Mutating an antibody Fv against a Thalassospira marina HTH-like domain

The binder covered a largely helical surface on the HTH-like domain-containing protein of Thalassospira marina, taking in a hydrophobic patch, a pair of glutamates and an adjoining loop of mostly small residues.

Target sequence: MNERDLVNVLNEMYEGAASGEAAVMVHLFGIKYANQIKAADTSPSRLAKLSNVPDSYGVEINKGVNLSKFVSVK

The binder was an antibody Fv, and its starting sequences were: VH: EVQLQQSGAELVKPGASVKLSCTASGFTLQVFFTHWVKQRPEQGLEWIGRILTPFGMIKYDPKFQGKATITADTSSNTAYLQLSSLTSEDTAVYYCARNSRMAYWGQGTTLTVSS VL: DIVLTQSQKFMSTSVGDRVSVTCKASQNIDNYLAWYQQKPGQSPKALIYSATNRYSGVPDRFTGSGSGTDFTLTISNVQSEDLAEYFCQQSYGEIYTFGGGTKLEIK

Predicted structure:
């Protein structure tokens, strides 16, 4: 997956979230795609900037990436 | 170009089950929602539910809990809607729609439950 | 459930006119409102997302406006091919809902 693919996935998950569930979907993105983010030589901050999520959600993506060391998506 | 091809019209008896399909082509997004929508002239458009591929997360409108089962097969790029215990109330056109915004719609499948 | 009310079931207009289709939500839905066009015998076609944004390929004469509870689809310079039913749809809640539809007739 390249940076563009990651941005498109992030947008789909964010835009499909019901009100109050956006951060959960962004955490899920970070958990699932932590390895792909590293492989694409990008960052949570850069992905948030390139996407439709608020720029501050780079923190939320990063939380998901950090959680990926301990949890996986069912 | 994104295209959603739905399975053909169905004529079924009350009490039976049916499984409708929706196959996408030209769709390059690796994570996406697929929605199912019911349309009857008197009732308008009713959202049945959606599935997030590949996560398998499903949400149903409570009105369709127990009636509808949404599944997907990622390898064939196909989503399914199974309807059980069919009654005349299930006679409708059923649409699939793709992405979170429901930007892409299939052609619809007419289901007729015989009286 | 979030109820979307399209108070006008039928509207009649002429080519070249301006018409406004309204949609009222039973609660605040911010800008989580989409508009769809359904021509006779066809599937719905997406026109507007996030209350105001046109999809690529949608003519400029289609304009979405509003936020919160009151939303409008305005069709300027109406054309004969605009004969359709128009639906609003909300994605604010976990359960998506549609308005009852407005059938636009061209005289």

Binder residues are marked HC for heavy chain or LC for light chain, and numbering runs sequentially along each chain. All structures and effects came from comparing computed models, not from measurement. Each design was made from the best design so far and judged against it.

1. HC L29V/R101F changed two contacts. HC Leu29, in CDR-H1, had rested against target Asn8, Val9 and Glu12, while HC Arg101, in CDR-H3, had formed a salt bridge with target Glu15. Predicted binding was much weaker, and the starting design was kept. The valine made no lasting contact, and the phenylalanine lay against Glu15 with no charge to offer it. Shorter reach, the lost charge pair or both may have been responsible.

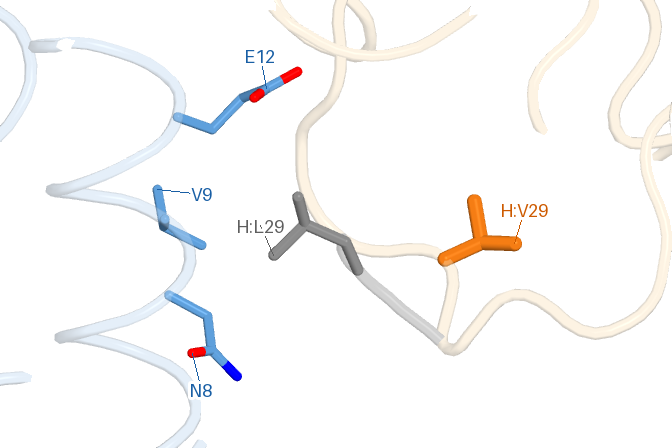
HC L29V is shown beside target Asn8, Val9 and Glu12, with the old side chain in gray, the new one in orange and target residues in blue. Only one of the repeated predictions is pictured each time, with dashes for its possible hydrogen bonds; the text goes by what most predictions agree on, which may be fewer bonds.

2. In HC F33D/R50Y, the first mutation replaced a residue that touched target Glu12 and Gly16 and hydrogen-bonded to Glu12 through its backbone. The second removed an arginine bonded to the Gly16 backbone. The pair was computed to be highly unfavorable and was dropped. The Fv could no longer be placed reliably on the target. An aspartate near Glu12 could have caused repulsion, although the tyrosine may also have contributed.

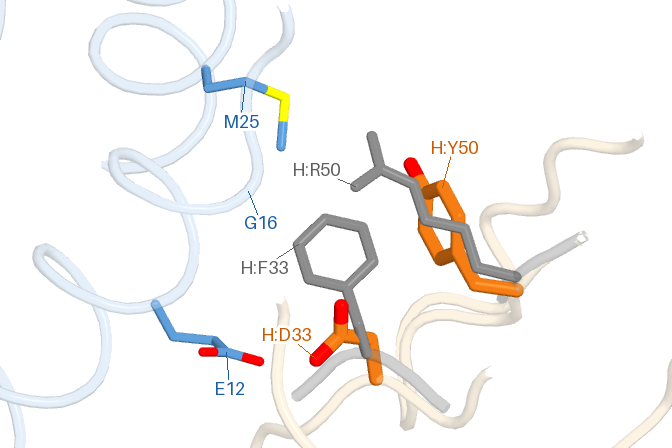
HC F33D/R50Y is laid onto the earlier design's pose, near target Glu12, Gly16 and Met25.

3. HC F33Q changed only the phenylalanine lying against target Glu12 and Gly16. By the model, this design was far less likely to bind, so it was set aside. Its position on the target was too uncertain to assign contacts. Since glutamine is neutral, the result suggested that trading the ring for a flexible polar group was costly even without charge repulsion.

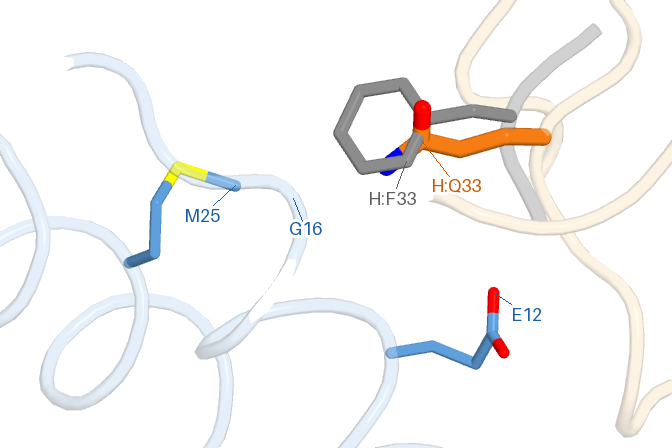
HC F33Q appears with target Glu12, Gly16 and Met25.

4. HC F33I put a branched hydrocarbon in place of the same ring beside target Glu12 and Gly16. The mutation was predicted to impair binding, though less severely than glutamine, and phenylalanine stayed. Isoleucine preserved both contacts and the backbone hydrogen bond. Nearby, however, HC Leu29 exchanged target Glu12 for Asp5, and HC Val31 lost target Tyr33. A nonpolar side chain apparently sufficed to hold the pose, but its different shape may have shifted CDR-H1.

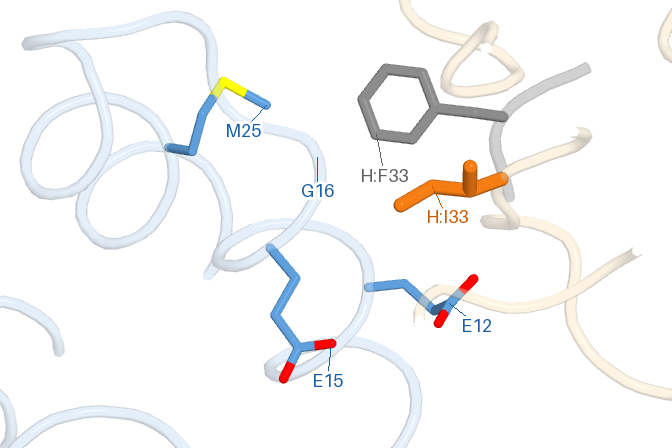
Target Glu12, Glu15, Gly16 and Met25 are drawn around HC F33I.

5. HC R50L/LC Y96L introduced leucine into both chains. HC Arg50 had hydrogen-bonded to the backbone of target Gly16, a residue that LC Tyr96 only grazed. This design was expected to be a stronger binder and became the best design so far. Neither leucine touched the target consistently. Elsewhere, LC Tyr32 gained contact with target Ser19, and HC Met57 left target Leu28. Removing bulk near Gly16 perhaps let the target loop settle closer to the LC, but neither mutation could be credited alone.

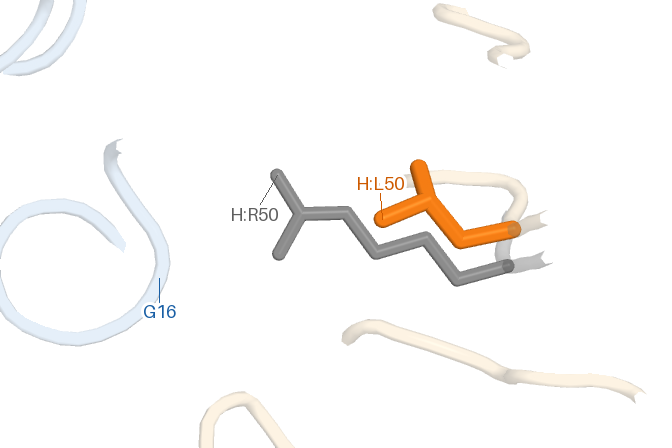
HC R50L is shown next to target Gly16.

6. HC P54A altered a CDR-H2 proline that had only brushed target Lys32 and Tyr33. Predicted binding was stronger, and the alanine was carried forward with both leucines. Its backbone now hydrogen-bonded to Tyr33, plausibly because alanine has the amide hydrogen and conformational freedom that proline lacks. CDR-H1 contacts also changed: HC Val31 gained target Asp5 and Asn8, and HC Phe32 gained Asn8, while HC Leu29 let go of target Asn8, Val9 and Glu12.

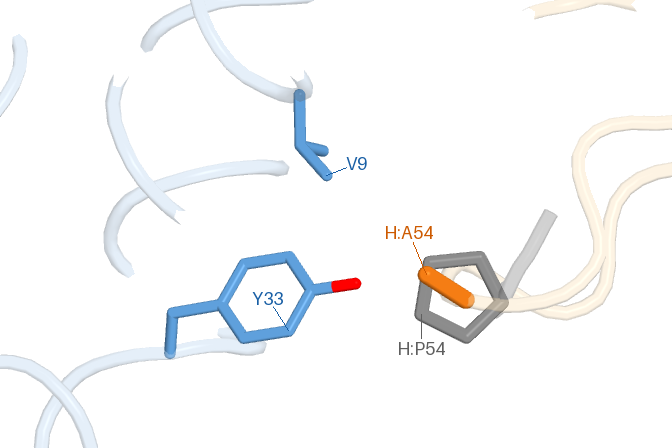
HC P54A is seen near target Val9 and Tyr33, with the old binder laid onto the new pose.

7. HC V31P/F55W involved two nonpolar contacts. HC Val31 had lain against target Asp5, Asn8 and Val9. HC Phe55 had nestled among target Met13, Leu28, Lys32, Tyr33 and Val73, with its backbone bonded to Tyr33. The combination was predicted to impair binding greatly and was discarded. No dependable arrangement of the complex emerged. Proline may have distorted CDR-H1, or tryptophan may have been too large for the patch.

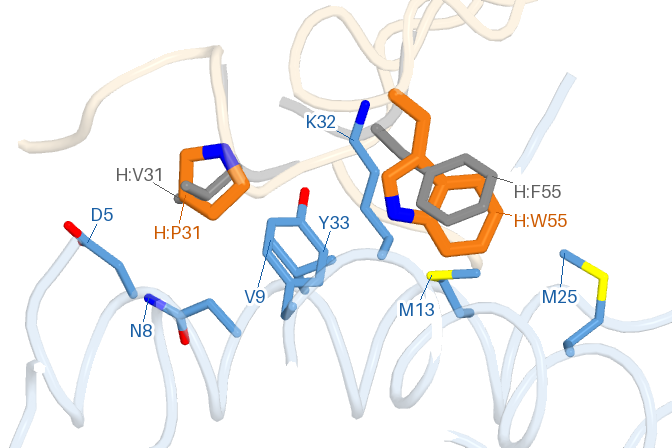
HC V31P/F55W is superimposed on the earlier design's pose, with target Asp5, Asn8, Val9, Met13, Met25, Lys32 and Tyr33.

8. HC N99H/LC Y32F replaced an asparagine at the margin of target Glu12 and a tyrosine resting on target Ser19. Predicted binding was essentially unchanged, and neither mutation was retained. HC His99 lay against Glu12 and hydrogen-bonded to target Glu15, while LC Phe32 still met Ser19. The tyrosine hydroxyl therefore seemed dispensable. The contacts did not explain why the histidine's added interactions brought no net gain.

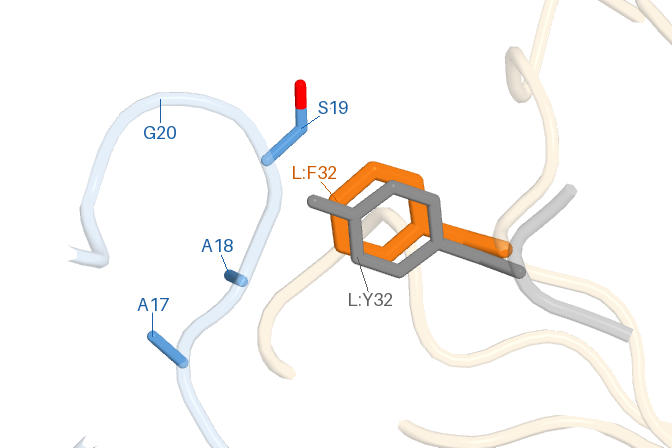
LC Y32F appears beside target Ala17, Ala18, Ser19 and Gly20.

9. HC F32Y added a hydroxyl to the ring that covered target Asn8 and Glu12. By the model, the design was about as likely to bind as before, so HC Phe32 remained. Tyrosine kept both contacts and added a hydrogen bond to Asn8. Such a bond may do little more than replace those that both groups would otherwise make with water.

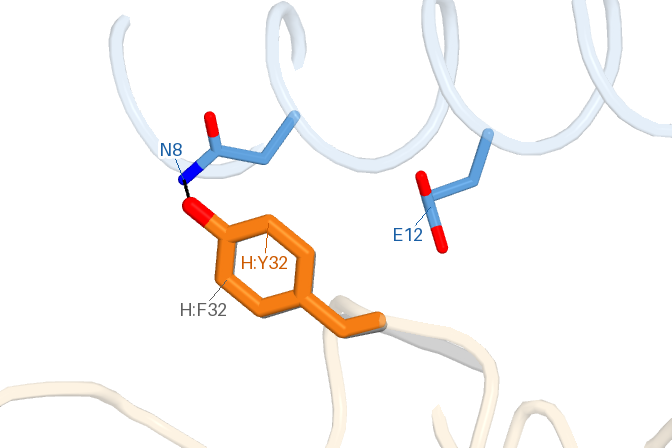
HC F32Y is shown with target Asn8 and Glu12.

10. HC F32V/R101K removed that ring from target Asn8 and Glu12 and replaced the arginine that lay along target Glu15 in a salt bridge. The result was expected to be a weaker binder and was not kept. Valine touched only Glu12, and lysine scarcely reached Glu15. Positive charge alone thus seemed insufficient to preserve the bridge, although the lost Asn8 contact could also account for the decline.

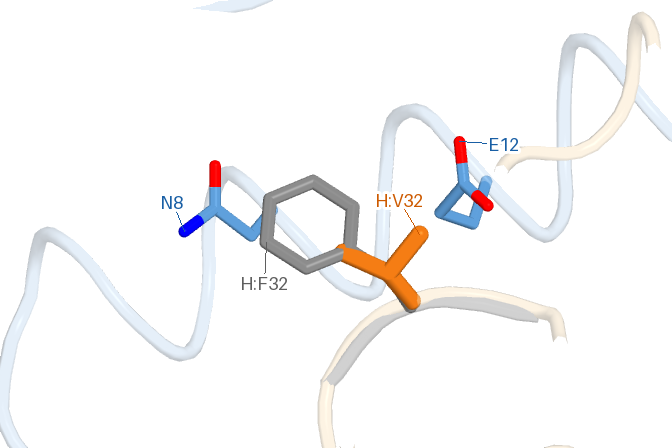
Target Asn8 and Glu12 are drawn beside HC F32V.

11. HC F32Y/LC Y32R changed the HC ring over target Asn8 and Glu12 together with the LC ring on target Ser19. The pair was computed to be roughly neutral, leaving the best design so far in place. This time HC Tyr32 contacted only Glu12. LC Arg32 stayed against Ser19 and hydrogen-bonded to the backbone of target Ala17, suggesting that a long side chain could stand in for a ring there.

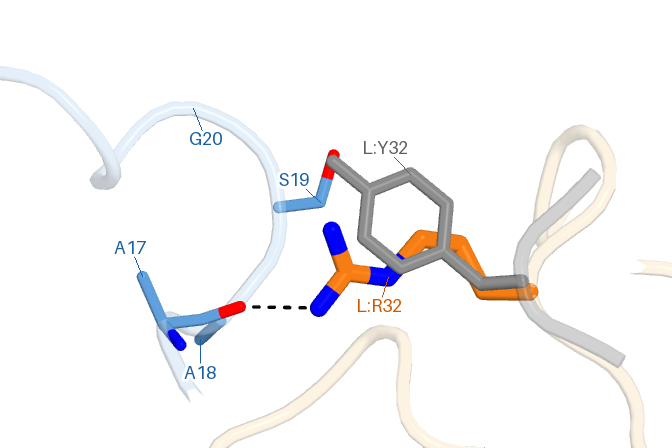
LC Y32R is shown alongside target Ala17, Ala18, Ser19 and Gly20.

12. HC F55E substituted glutamate for the phenylalanine surrounded by target Met13, Leu28, Lys32, Tyr33 and Val73. This mutation was computed to be strongly unfavorable and was rejected. The model gave no trustworthy placement of the Fv. Despite the nearby lysine, the patch is mostly nonpolar, so the likely costs were losing the ring's packing and stripping water from a carboxylate.

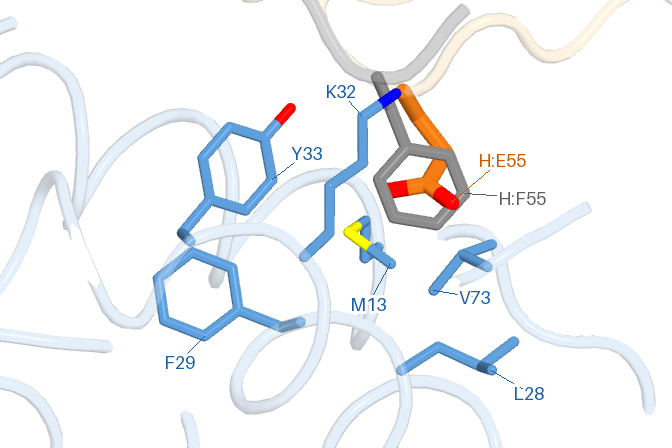
HC F55E appears among target Met13, Leu28, Phe29, Lys32, Tyr33 and Val73.

13. HC R101Y/LC Y32T replaced the salt-bridge partner of target Glu15 and the ring against target Ser19. Predicted binding was far weaker, and both mutations were abandoned. HC Tyr101 made only glancing contact with Glu15, and LC Thr32 had no stable contact. New hydrogen bonds from HC Ser100 to the backbones of target Glu12 and Gly16 did not compensate. The loss of HC Arg101 was again a plausible cause, though the short threonine may have shared the blame.

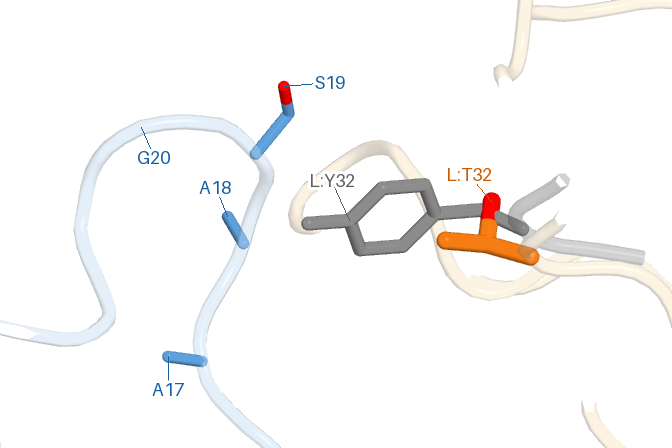
Target Ala17, Ala18, Ser19 and Gly20 are drawn with LC Y32T.

14. HC F33Y extended the phenylalanine that leaned on target Glu12 and bonded to it through the backbone. The design was less likely to bind, by the model, and HC Phe33 was retained. Tyrosine made the same contacts, so these did not explain the difference. Taken with the glutamine and isoleucine results, this suggested a site sensitive to both polarity and shape.

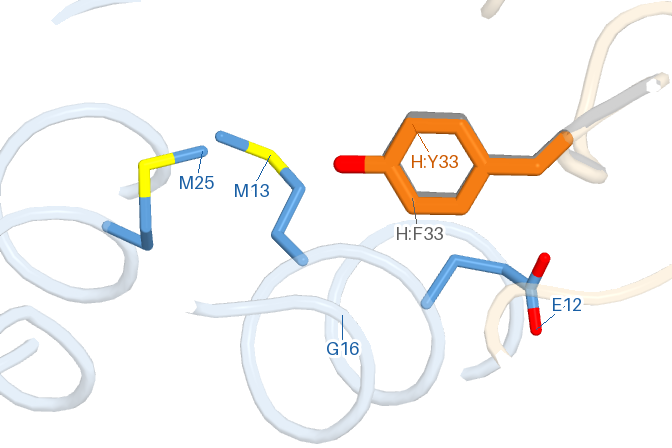
HC F33Y is shown near target Glu12, Met13, Gly16 and Met25.

15. HC N99G/S100A trimmed adjacent CDR-H3 residues. HC Asn99 had hardly touched target Glu12, whereas HC Ser100 had bonded to it through the backbone and rested on target Glu15. The pair was predicted to improve binding and was adopted. Glycine remained peripheral, while alanine kept the serine's interactions and also packed against Glu12. Smaller, less polar residues may have let the loop fit the helix more closely, although their separate effects were unknown.

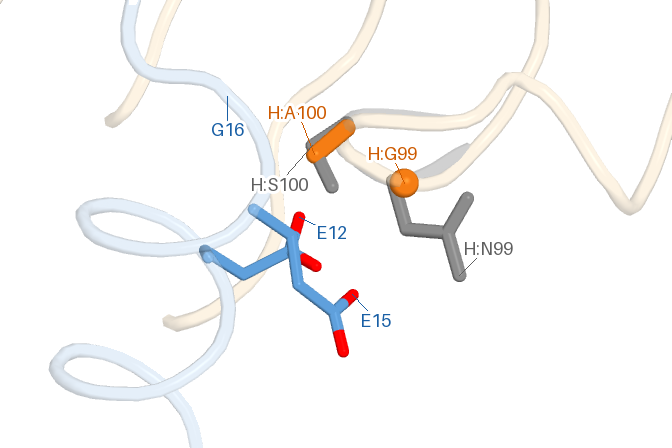
HC N99G/S100A appears with target Glu12, Glu15 and Gly16.

Design 15 was the best overall. It carried HC R50L/P54A/N99G/S100A and LC Y96L, and was expected to be a much stronger binder than the starting Fv.

Final sequences: VH: EVQLQQSGAELVKPGASVKLSCTASGFTLQVFFTHWVKQRPEQGLEWIGLILTAFGMIKYDPKFQGKATITADTSSNTAYLQLSSLTSEDTAVYYCARGARMAYWGQGTTLTVSS VL: DIVLTQSQKFMSTSVGDRVSVTCKASQNIDNYLAWYQQKPGQSPKALIYSATNRYSGVPDRFTGSGSGTDFTLTISNVQSEDLAEYFCQQSYGEILTFGGGTKLEIK

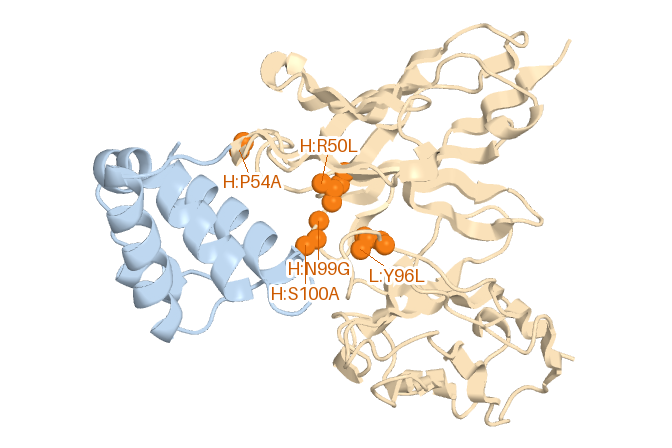
The whole final complex is shown with the target in pale blue, the binder in pale orange and side chains that differ from the start as orange spheres.

For this target, the predictions favored phenylalanine at HC position 55, on the hydrophobic patch, and at HC position 33, against target Glu12. They also favored HC Arg101 opposite target Glu15, although it was never mutated alone. Backbone hydrogen bonds tied HC Phe33 and Ala100 to target Glu12, HC Ala54 and Phe55 to target Tyr33, and LC Tyr92 to target Ser19. HC Val31 and an aromatic residue at HC position 32 covered the helix around target Asn8, while LC position 32 accepted tyrosine, phenylalanine or arginine against target Ser19.

Around these contacts, the predictions preferred smaller residues: alanine over proline at HC position 54, the leucine pair at HC position 50 and LC position 96, and the HC Gly99 and Ala100 pair. They argued against a negative charge in the hydrophobic patch, against every replacement tried for HC Phe33, against combining HC Pro31 with Trp55, and against counting on extra side-chain hydrogen bonds to strengthen modelled binding.